The target is a bacterial protein containing a signal transduction histidine kinase dimerisation/phosphoacceptor domain.

Target sequence: MEVPAMPEDSPETLAHKLARWREARNLILSRFNHDVRAPLTAIVGFAELLGDEELTPEQRVYVQRILEATDKIVAILDEVQKVLHEVEQD

Starting nanobody, numbered sequentially along the chain: QVQLQESGGGLVQAGGSLRLSCAASGSISRLLYVGWYRQAPGKQRELVAHSIGDRYIYYADSVKGRFTISRDNAKNTVYLQMNSLKPEDTAVYYCNALVLGRGRGVEDYWGQGTQVTVSS

This is the structural model for those sequences.
């Protein structure tokens, strides 16, 4: 039984591997952008809608704390997105 | 049911400008998330800009400083102002929204897309 010869170290083989890596990275970016941002959107959206209501002072503090927590989540997501795009460029 | 309809695409010279619009119609209480995506031939769809609620606006690095997302909640319409256009911006542009309907469900909708072609 013969083992198929693999082309090694050719520019064409490296280009093919890079293309496959880029496809996998793009799938990860697509899932990150869609699957994480949708539930975050619901949290932010309903917190903003609650903030438009007449709230007790305590309830207004709760809404503020929820939005402050989403600020931290958004900052983390922005940093992850930046790292993934830097990998894409290289 | 909600429908998103894009308009404003077309052919433009490099350095030019276009304004895309996305009109949402149907039983809508609020647009919670609005976003613009684009897809060039042979490539995956990518996020260009979005607004999460009224609080968070994001731009992809490739378009920062050139593109501006905005919306008019009273008209349920989303805009993308595109300035200093480059051939690399050539793509089909899609509007996306997460919509709070009258029944208080949150649903994800996509437009059909509008072609933007930037000639060098």
């Amino acid at each position: 039984m013969e083992v198929p010869a693999m082309p090694e170290d050719s520019p064409e083989t490296l280009a093919h591997k890079l293309a496959r890596w880029r496809e996998a990275r793009n799938l990860i970016l697509s899932r990150f952008n869609h699957d994480v941002r949708a539930p975050l959107t619901a949290i932010v959206g309903f917190a903003e809608l609650l903030g438009d209501e007449e709230l007790t002072p305590e309830q207004r503090v709760y809404v503020q704390r929820i939005l402050e927590a989403t600020d931290k989540i958004v900052a983390i997501l922005d940093e992850v997105q930046k790292v993934l795009h830097e990998v894409e460029q290289d | 049911q909600v429908q998103l309809q894009e308009s404003g695409g077309g052919l433009v010279q490099a350095g030019g400008s276009l304004r895309l619009s996305c009109a949402a119609s149907g039983s809508i209480s609020r647009l919670l998330y609005v976003g613009w995506y684009r897809q060039a031939p042979g490539k995956q769809r990518e996020l260009v800009a979005h607004s999460i609620g009224d609080r968070y606006i994001y731009y992809a690095d490739s378009v920062k400083g050139r593109f501006t997302i905005s919306r008019d909640n009273a008209k349920n319409t989303v805009y993308l102002q595109m300035n200093s256009l480059k051939p690399e911006d050539t793509a089909v542009y899609y509007c996306n929204a997460l919509v709070l309907g009258r029944g208080r469900g949150v649903e994800d909708y996509w437009g059909q897309g509008t072609q933007v072609t930037v000639s060098s």

All structures and effects described here come from computer prediction, not measurement.

## Step 1

The starting nanobody is the first template, the best design so far. In its CDR2 loop, Ile52 rests against target Thr41 and Val44, and Tyr58 grazes Asp78. Would the Ile52→Met + Tyr58→Phe variant outcompete it?

Plausibly not; they are predicted to be evenly matched. Met52 meets target Leu40 and Thr41, and Phe58 still grazes Asp78. Trading one hydrophobic contact for another seems to change little. The template stays.

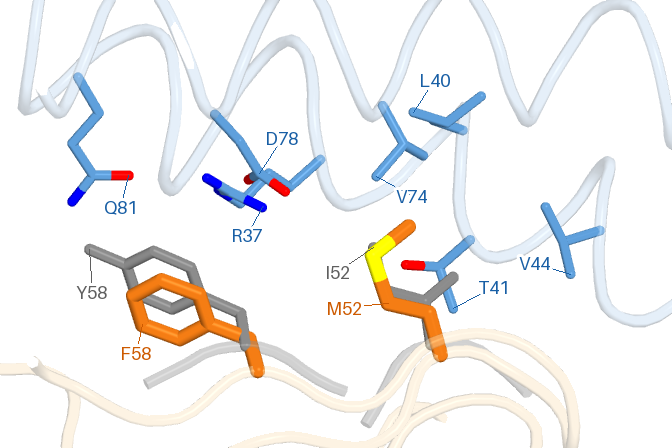
Ile52→Met + Tyr58→Phe, with old side chains gray, new ones orange, and target residues including Leu40, Thr41, Val44 and Asp78 blue. In every panel, a dashed line is a polar contact in that particular model; the text follows the consensus of the predictions, so the two can differ.

## Step 2

Binder Gly53 skims target Val44 and Glu48. In CDR3, Leu98 lies against target Ala38 and Thr41, and Val106 against Phe46. Does the Gly53→Leu + Leu98→Asp + Val106→Ile variant hold on as well as the template?

Yes, about as well in the prediction, so the template stays. Leu53 presses on target Val44 and Glu48, Asp98 forms a salt bridge with Arg37, and Ile106 adds Ala42. Lost contacts may offset these gains, including backbone hydrogen bonds from binder Asp54 and Tyr56.

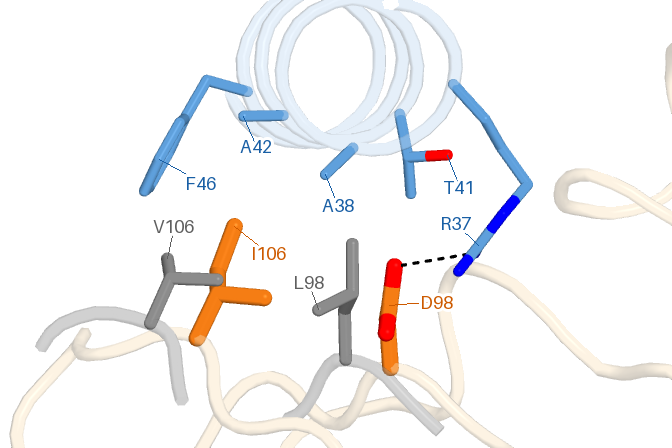
Leu98→Asp + Val106→Ile near target Arg37, Ala38, Ala42 and Phe46.

## Step 3

Leu98→Gln alone puts a polar side chain where the binder meets target Ala38 and Thr41. Keep, cut, or indifferent?

Indifferent; predicted binding is flat, and the template stays. Gln98 touches the same residues, suggesting that this site does not require a purely hydrophobic side chain.

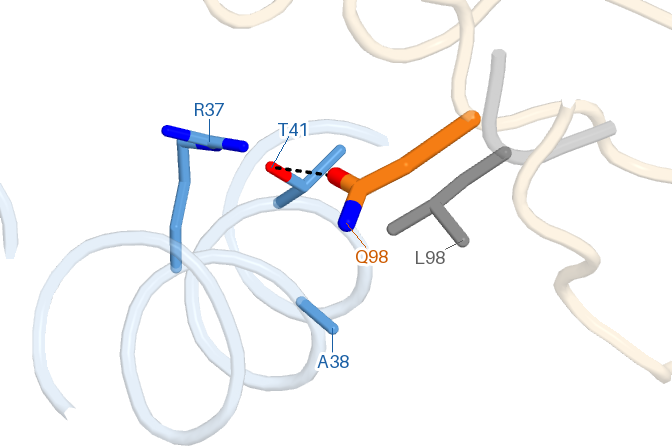
Leu98→Gln beside target Arg37, Ala38 and Thr41.

## Step 4

Binder Arg55, in CDR2, forms a salt bridge with target Asp71, leans on Leu67 and makes a backbone hydrogen bond to Glu48. Does Arg55→Leu strengthen, weaken or preserve binding?

It weakens binding, by this estimate, and is dropped. The variant cannot be placed reliably on the target. Leucine cannot pair with target Asp71, so losing the positive charge is a likely cause.

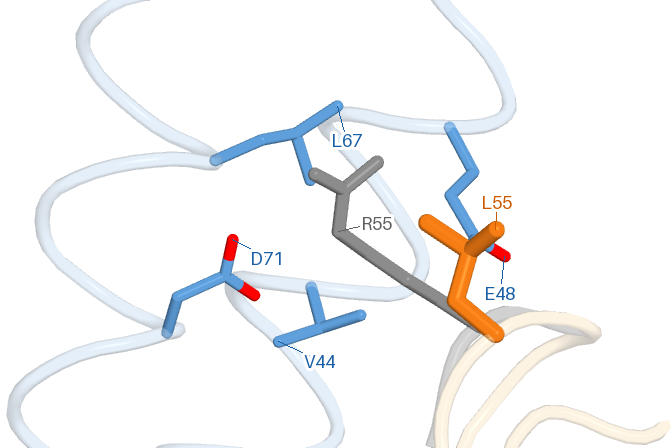
Arg55→Leu with target Glu48, Leu67 and Asp71.

## Step 5

Binder Tyr33, in CDR1, contacts target Thr41, Tyr58 grazes Asp78, and Leu100, in CDR3, sits against Phe46. Is binding worse or better with Tyr33→Thr + Tyr58→Lys + Leu100→Glu?

Much worse, the prediction says, and the template stays. No dependable pose emerges. Shrinking a ring and putting a charge beside target Phe46 could both cost packing, but the effects cannot be separated.

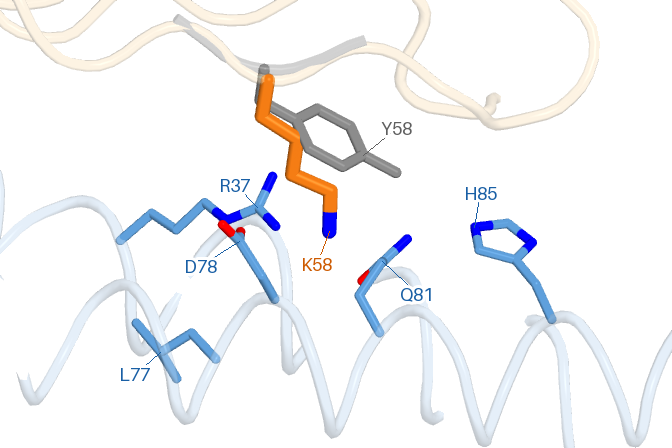
Tyr58→Lys, laid onto the template's pose, near target Asp78, Gln81 and His85.

## Step 6

Binder Ile28, in CDR1, has no lasting target contact. Gly53 skims target Val44 and Glu48, and Tyr58 grazes Asp78. Would Ile28→Val + Gly53→Leu + Tyr58→Ser outcompete the template?

Plausibly not; the modelled pair look level, and the template stays. Val28 remains out of contact and Ser58 grazes target Asp78. Leu53 meets target Glu48, which gains a salt bridge with binder Arg55 but loses its contacts with binder Asp54. Binder Tyr56 also leaves target Val44, so the changes may cancel.

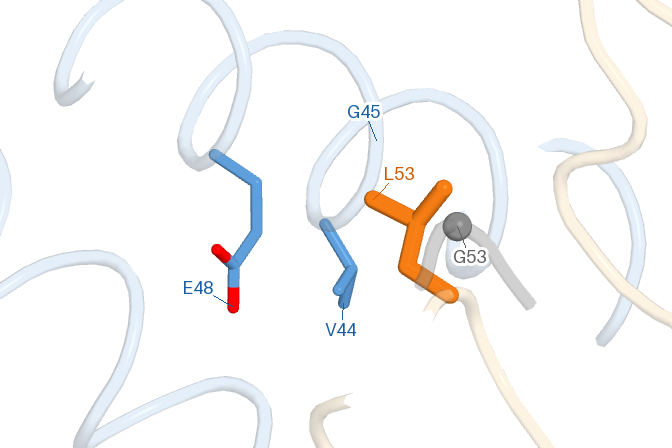
Gly53→Leu beside target Val44, Gly45 and Glu48.

## Step 7

Binder Asp54 makes a backbone hydrogen bond to target Glu48 despite their like charges, and Arg55 pairs with Asp71. Binder Tyr56 nestles among target Val44, Thr70, Asp71 and Val74, hydrogen bonding to Thr70, Asp71 and the Leu67 backbone. Does Asp54→Phe + Arg55→Leu + Tyr56→Phe hold on as well as before?

No, it is predicted to hold less well and is discarded. Its placement is uncertain. Arg55→Leu already loses alone, so the cost of removing the tyrosine hydroxyl is unknown.

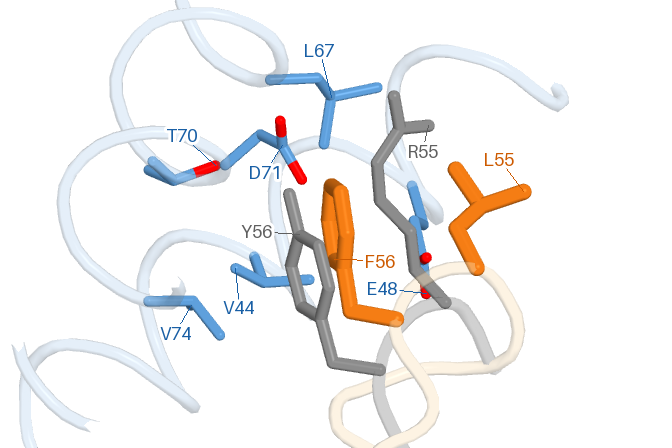
Arg55→Leu + Tyr56→Phe near target Leu67, Thr70, Asp71 and Val74.

## Step 8

Binder Ile52 touches target Thr41 and Val44, Leu98 touches Ala38 and Thr41, and Leu100 touches Phe46. What is the call on Ile52→Asp + Leu98→Phe + Leu100→His: keep, cut, or indifferent?

Cut; computed binding worsens, and the pose is unresolved. Two hydrophobic contacts turn polar while position 98 grows bulkier, and any of these changes could be responsible.

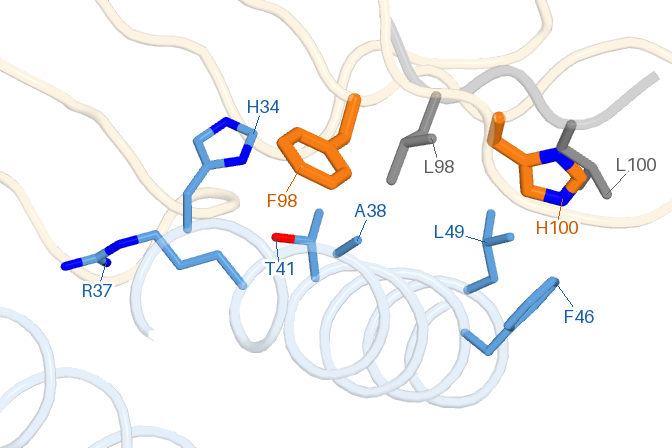
Leu98→Phe + Leu100→His near target Ala38, Thr41 and Phe46.

## Step 9

Binder Tyr33 meets target Thr41, Asp54 bonds with Glu48, and Leu100 meets Phe46. Does Tyr33→Val + Asp54→Phe + Leu100→Tyr strengthen, weaken or preserve binding?

Weakens, by this estimate, so the template stays. There is no trustworthy pose to explain why. As in step 5, binder positions 33 and 100 change together, and either could matter.

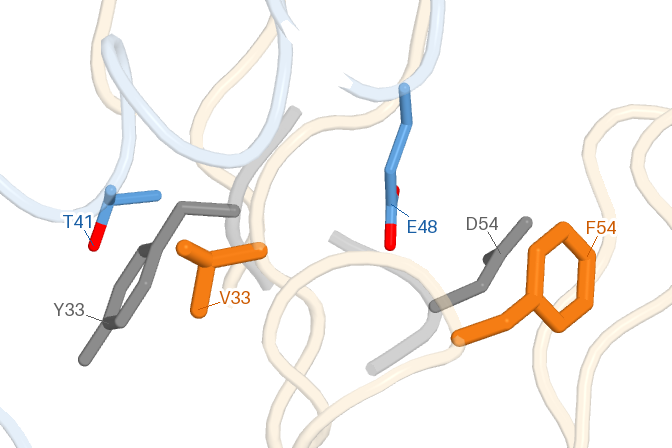
Tyr33→Val + Asp54→Phe with target Thr41 and Glu48.

## Step 10

Binder Leu32, in CDR1, brushes target Thr41 and Gly45. Arg55 pairs with target Asp71, and Tyr56 fills the site around Thr70 and Val74. Is binding worse or better with Leu32→Ser + Arg55→Leu + Tyr56→Asn?

Worse, as predicted, and the variant is set aside. Its binding mode is unclear. Losing the salt bridge may be enough, though the smaller side chains at 32 and 56 also offer less packing surface.

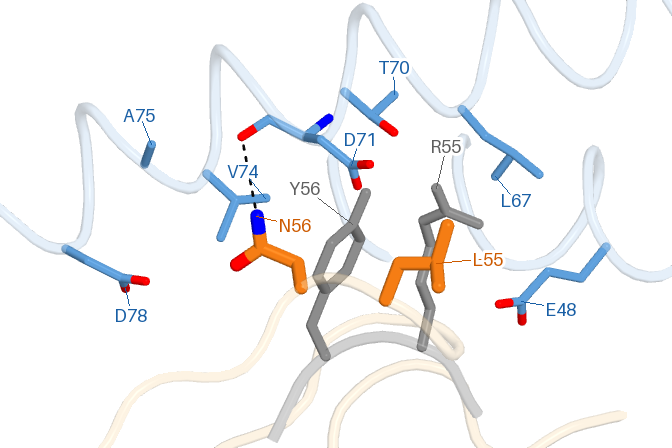
Arg55→Leu + Tyr56→Asn near target Leu67, Thr70, Asp71 and Val74.

## Step 11

Binder Ile52 lies on target Thr41 and Val44, while Tyr58 just reaches Asp78. Would Ile52→Leu + Tyr58→Val outcompete the template?

No, it is predicted to lose, and the template stays. The variant finds no convincing pose. Leucine branches differently from isoleucine and may fit less well, but Val58 could equally be the cause.

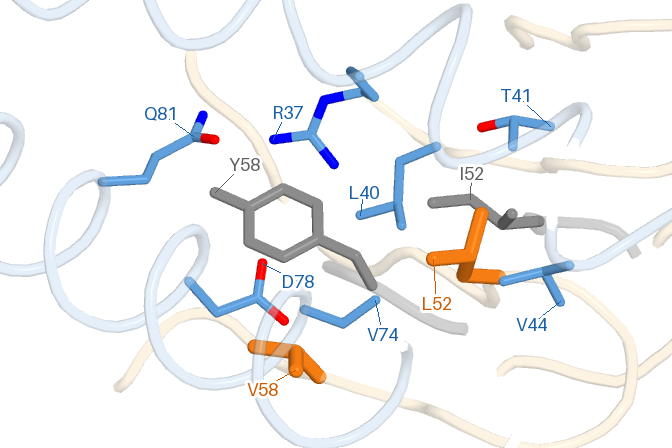
Ile52→Leu + Tyr58→Val with target Thr41, Val44 and Asp78.

## Step 12

Binder Tyr56 hydrogen bonds with target Leu67, Thr70 and Asp71. Leu98 covers target Ala38 and Thr41, and Leu100 meets Phe46. Does Tyr56→Phe + Leu98→Arg + Leu100→Asp hold on as well as before?

No, its predicted hold is weaker, and it is dropped. The pose is again uncertain. Possible costs include the missing hydroxyl, a positive charge near target Arg37, and a negative one against target Phe46.

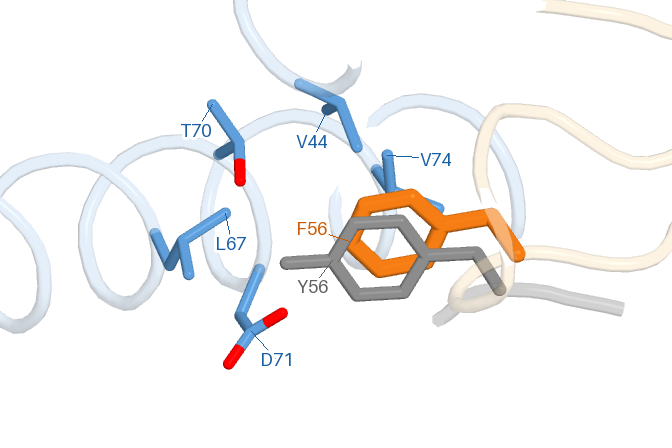
Tyr56→Phe among target Val44, Leu67, Thr70, Asp71 and Val74.

## Step 13

Tyr58→Gln replaces the binder ring that grazes target Asp78 with a flexible amide. Keep, cut, or indifferent?

Keep; predicted binding improves, and this becomes the template. Gln58 only brushes target Val74, while binder Ile52 gains contact with target Leu40. A small shift in seating may help, but the contacts do not clearly explain the gain.

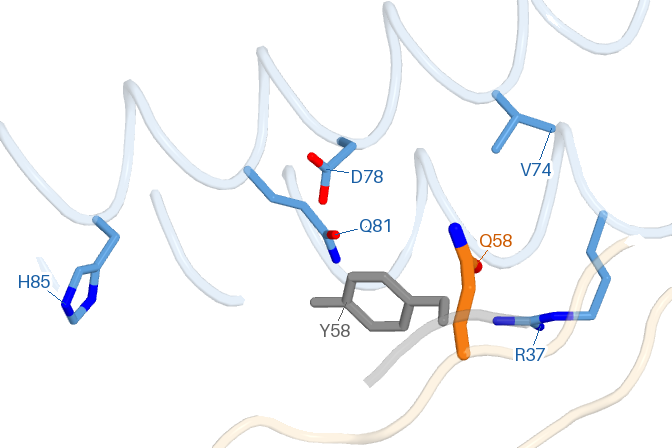
Tyr58→Gln near target Val74, Asp78 and Gln81.

## Step 14

Binder Arg30, in CDR1, lightly touches target Leu49 and Asp52. Ile52 now rests on target Leu40, Thr41 and Val44, and Gly53 skims Val44 and Glu48. Does Arg30→Asn + Ile52→His + Gly53→Asn strengthen, weaken or preserve binding?

It weakens binding greatly, by this estimate, and the template stays. No reliable pose is found. A polar ring at binder position 52 may suit this largely hydrophobic patch poorly, though the other mutations could contribute.

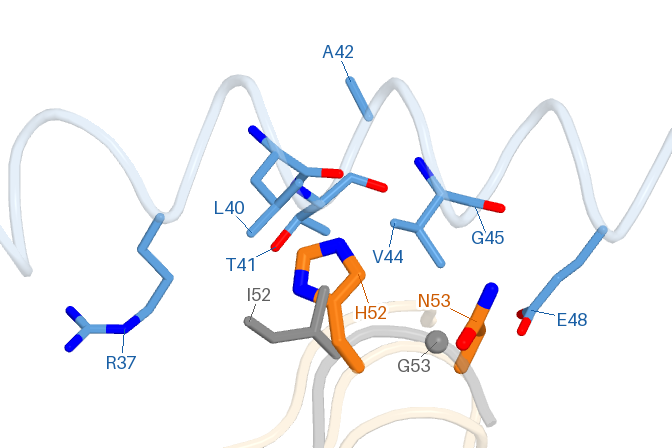
Ile52→His + Gly53→Asn, laid onto the template's pose, near target Leu40, Thr41, Val44 and Glu48.

## Step 15

In the template, binder Leu32 lies against target Gly45, and Leu98 against Ala38 and Thr41. Is binding worse or better with Leu32→Phe + Leu98→Gln?

Better, in the prediction, and both mutations enter the template. Phe32 spreads across target Gly45, Phe46 and Leu49, where glycine's lack of a side chain plausibly leaves room for a ring. Gln98 keeps the old contacts and hydrogen bonds to target Arg37, while binder Ile52 leaves target Leu40. Leu98→Gln was neutral alone, which points toward Phe32, although that test used an earlier template.

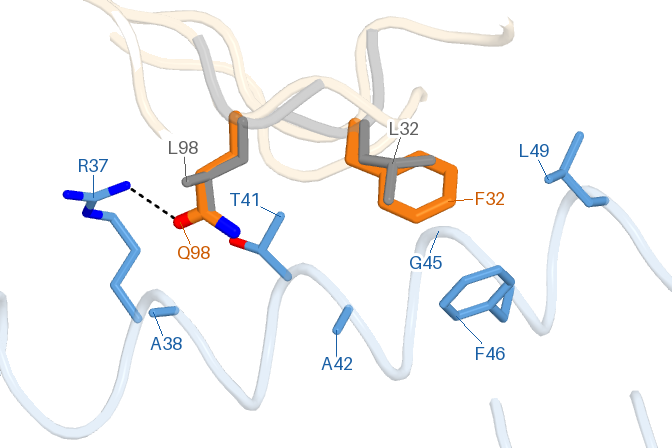
Leu32→Phe + Leu98→Gln with target Arg37, Thr41, Gly45, Phe46 and Leu49.

## Step 16

Binder Ile28 and Asp108, the latter in CDR3, make no lasting target contact. Asp54 bonds with target Glu48 while bringing a like charge close to it. Would Ile28→Val + Asp54→Lys + Asp108→Glu outcompete the template?

Yes, it is predicted to, and all three carry forward. Lys54 keeps the backbone hydrogen bond without the repulsion, Glu108 just reaches target His34 and Arg37, and Val28 stays out of contact. Better charge matching is a plausible reason, though no mutation is isolated.

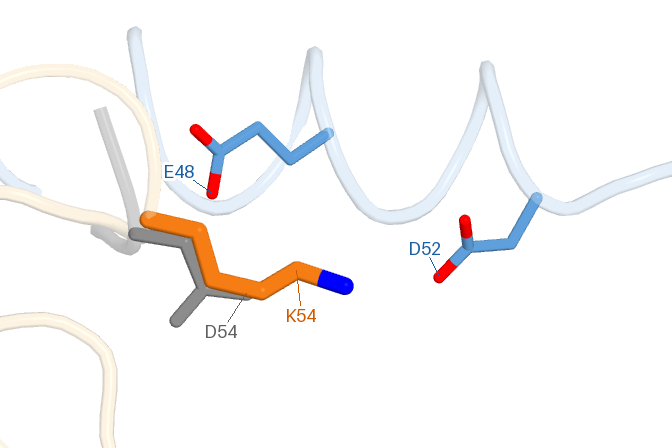
Asp54→Lys near target Glu48 and Asp52.

## Step 17

Binder Ile52 now touches target Arg37, Thr41 and Val44. Arg55 still engages target Glu48, Leu67 and Asp71, and Gln98 lies on Ala38 and Thr41. Does Ile52→Leu + Arg55→Tyr + Gln98→Trp hold on as well as before?

No, its modelled hold is far weaker, and the template stays. Leu52 trades target Arg37 for Val74, and Trp98 keeps the old contacts. Tyr55 merely brushes target Glu48, losing the Asp71 salt bridge, while binder Tyr56 loses Val44 and its hydrogen bonds to Thr70. These losses probably outweigh new bonds from binder His50 to target Asp78 and binder Lys54 to target Asp52.

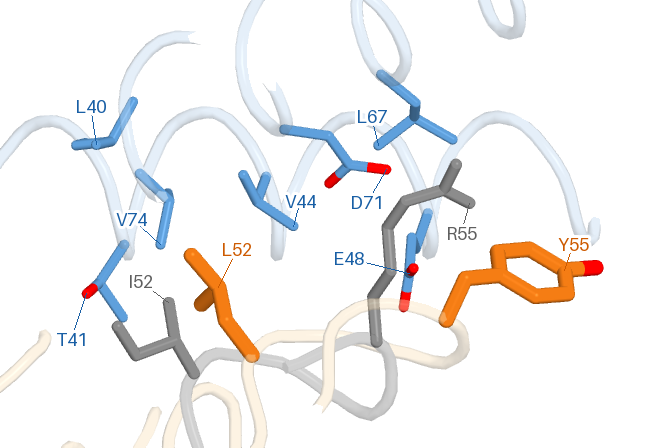
Ile52→Leu + Arg55→Tyr near target Thr41, Val44, Glu48, Asp71 and Val74.

## Step 18

Binder Ser29, in CDR1, has no lasting target contact. Arg55 engages target Glu48, Leu67 and Asp71, and Gln58 now hydrogen bonds to Asp78. Ser29→Phe + Arg55→Lys + Gln58→Tyr: keep, cut, or indifferent?

Keep; computed binding improves, giving a new template. Phe29 reaches target Leu49, and Lys55 preserves the Asp71 salt bridge and Glu48 backbone bond, though not the Leu67 contact. The restored Tyr58 lies against target Asp78 and Gln81. Framework Leu47 also meets target Gln81, while binder Tyr56 loses a backbone bond to target Thr70. Broader packing with the charge retained may explain the gain.

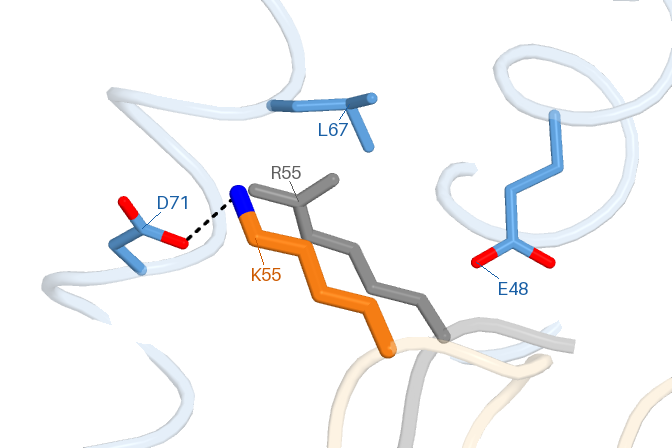
Arg55→Lys with target Glu48, Leu67 and Asp71.

## What the target wants

The step 18 variant is the best overall, predicted to bind far better than the start and with a confidently modelled interface. It carries Ile28→Val + Ser29→Phe + Leu32→Phe + Asp54→Lys + Arg55→Lys + Leu98→Gln + Asp108→Glu.

Final sequence: QVQLQESGGGLVQAGGSLRLSCAASGSVFRLFYVGWYRQAPGKQRELVAHSIGKKYIYYADSVKGRFTISRDNAKNTVYLQMNSLKPEDTAVYYCNAQVLGRGRGVEEYWGQGTQVTVSS

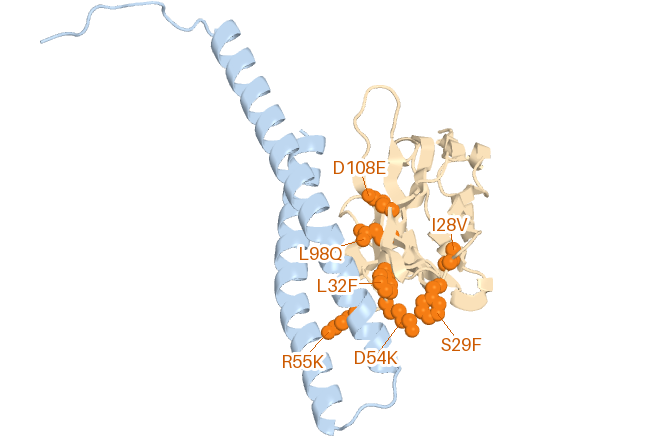
The final complex, with the target pale blue, the binder pale orange, and side chains that differ from the start as orange spheres.

The predictions favor a binder that matches acidic and hydrophobic patches on the target's helices. Binder position 55 needs a positive side chain, arginine or lysine, facing target Asp71. Lys54 near target Glu48 and Arg30 paired with target Asp52 fit the same theme. Binder Tyr56 supplies both a ring and hydrogen bonds around target Thr70, Asp71 and Val74, and every variant replacing it loses, always alongside other mutations.

The target's Gly45, Phe46 and Leu49 patch favors hydrophobic cover from binder Phe29, Phe32, Leu100 and Val106. Over target Thr41, the predictions favor keeping binder Tyr33 and Ile52, with methionine tolerated at 52. Binder Gln98 and Glu108 suit the more polar area around target His34 and Arg37. Position 58 depends on context, with glutamine and tyrosine each appearing in an improved design.

The clearest thing to avoid is removing the positive charge at binder position 55. The predictions also disfavor polar residues or leucine at 52, replacements for Tyr33 or Leu100, and aromatic residues or arginine at 98, though these warnings rest on combined mutations.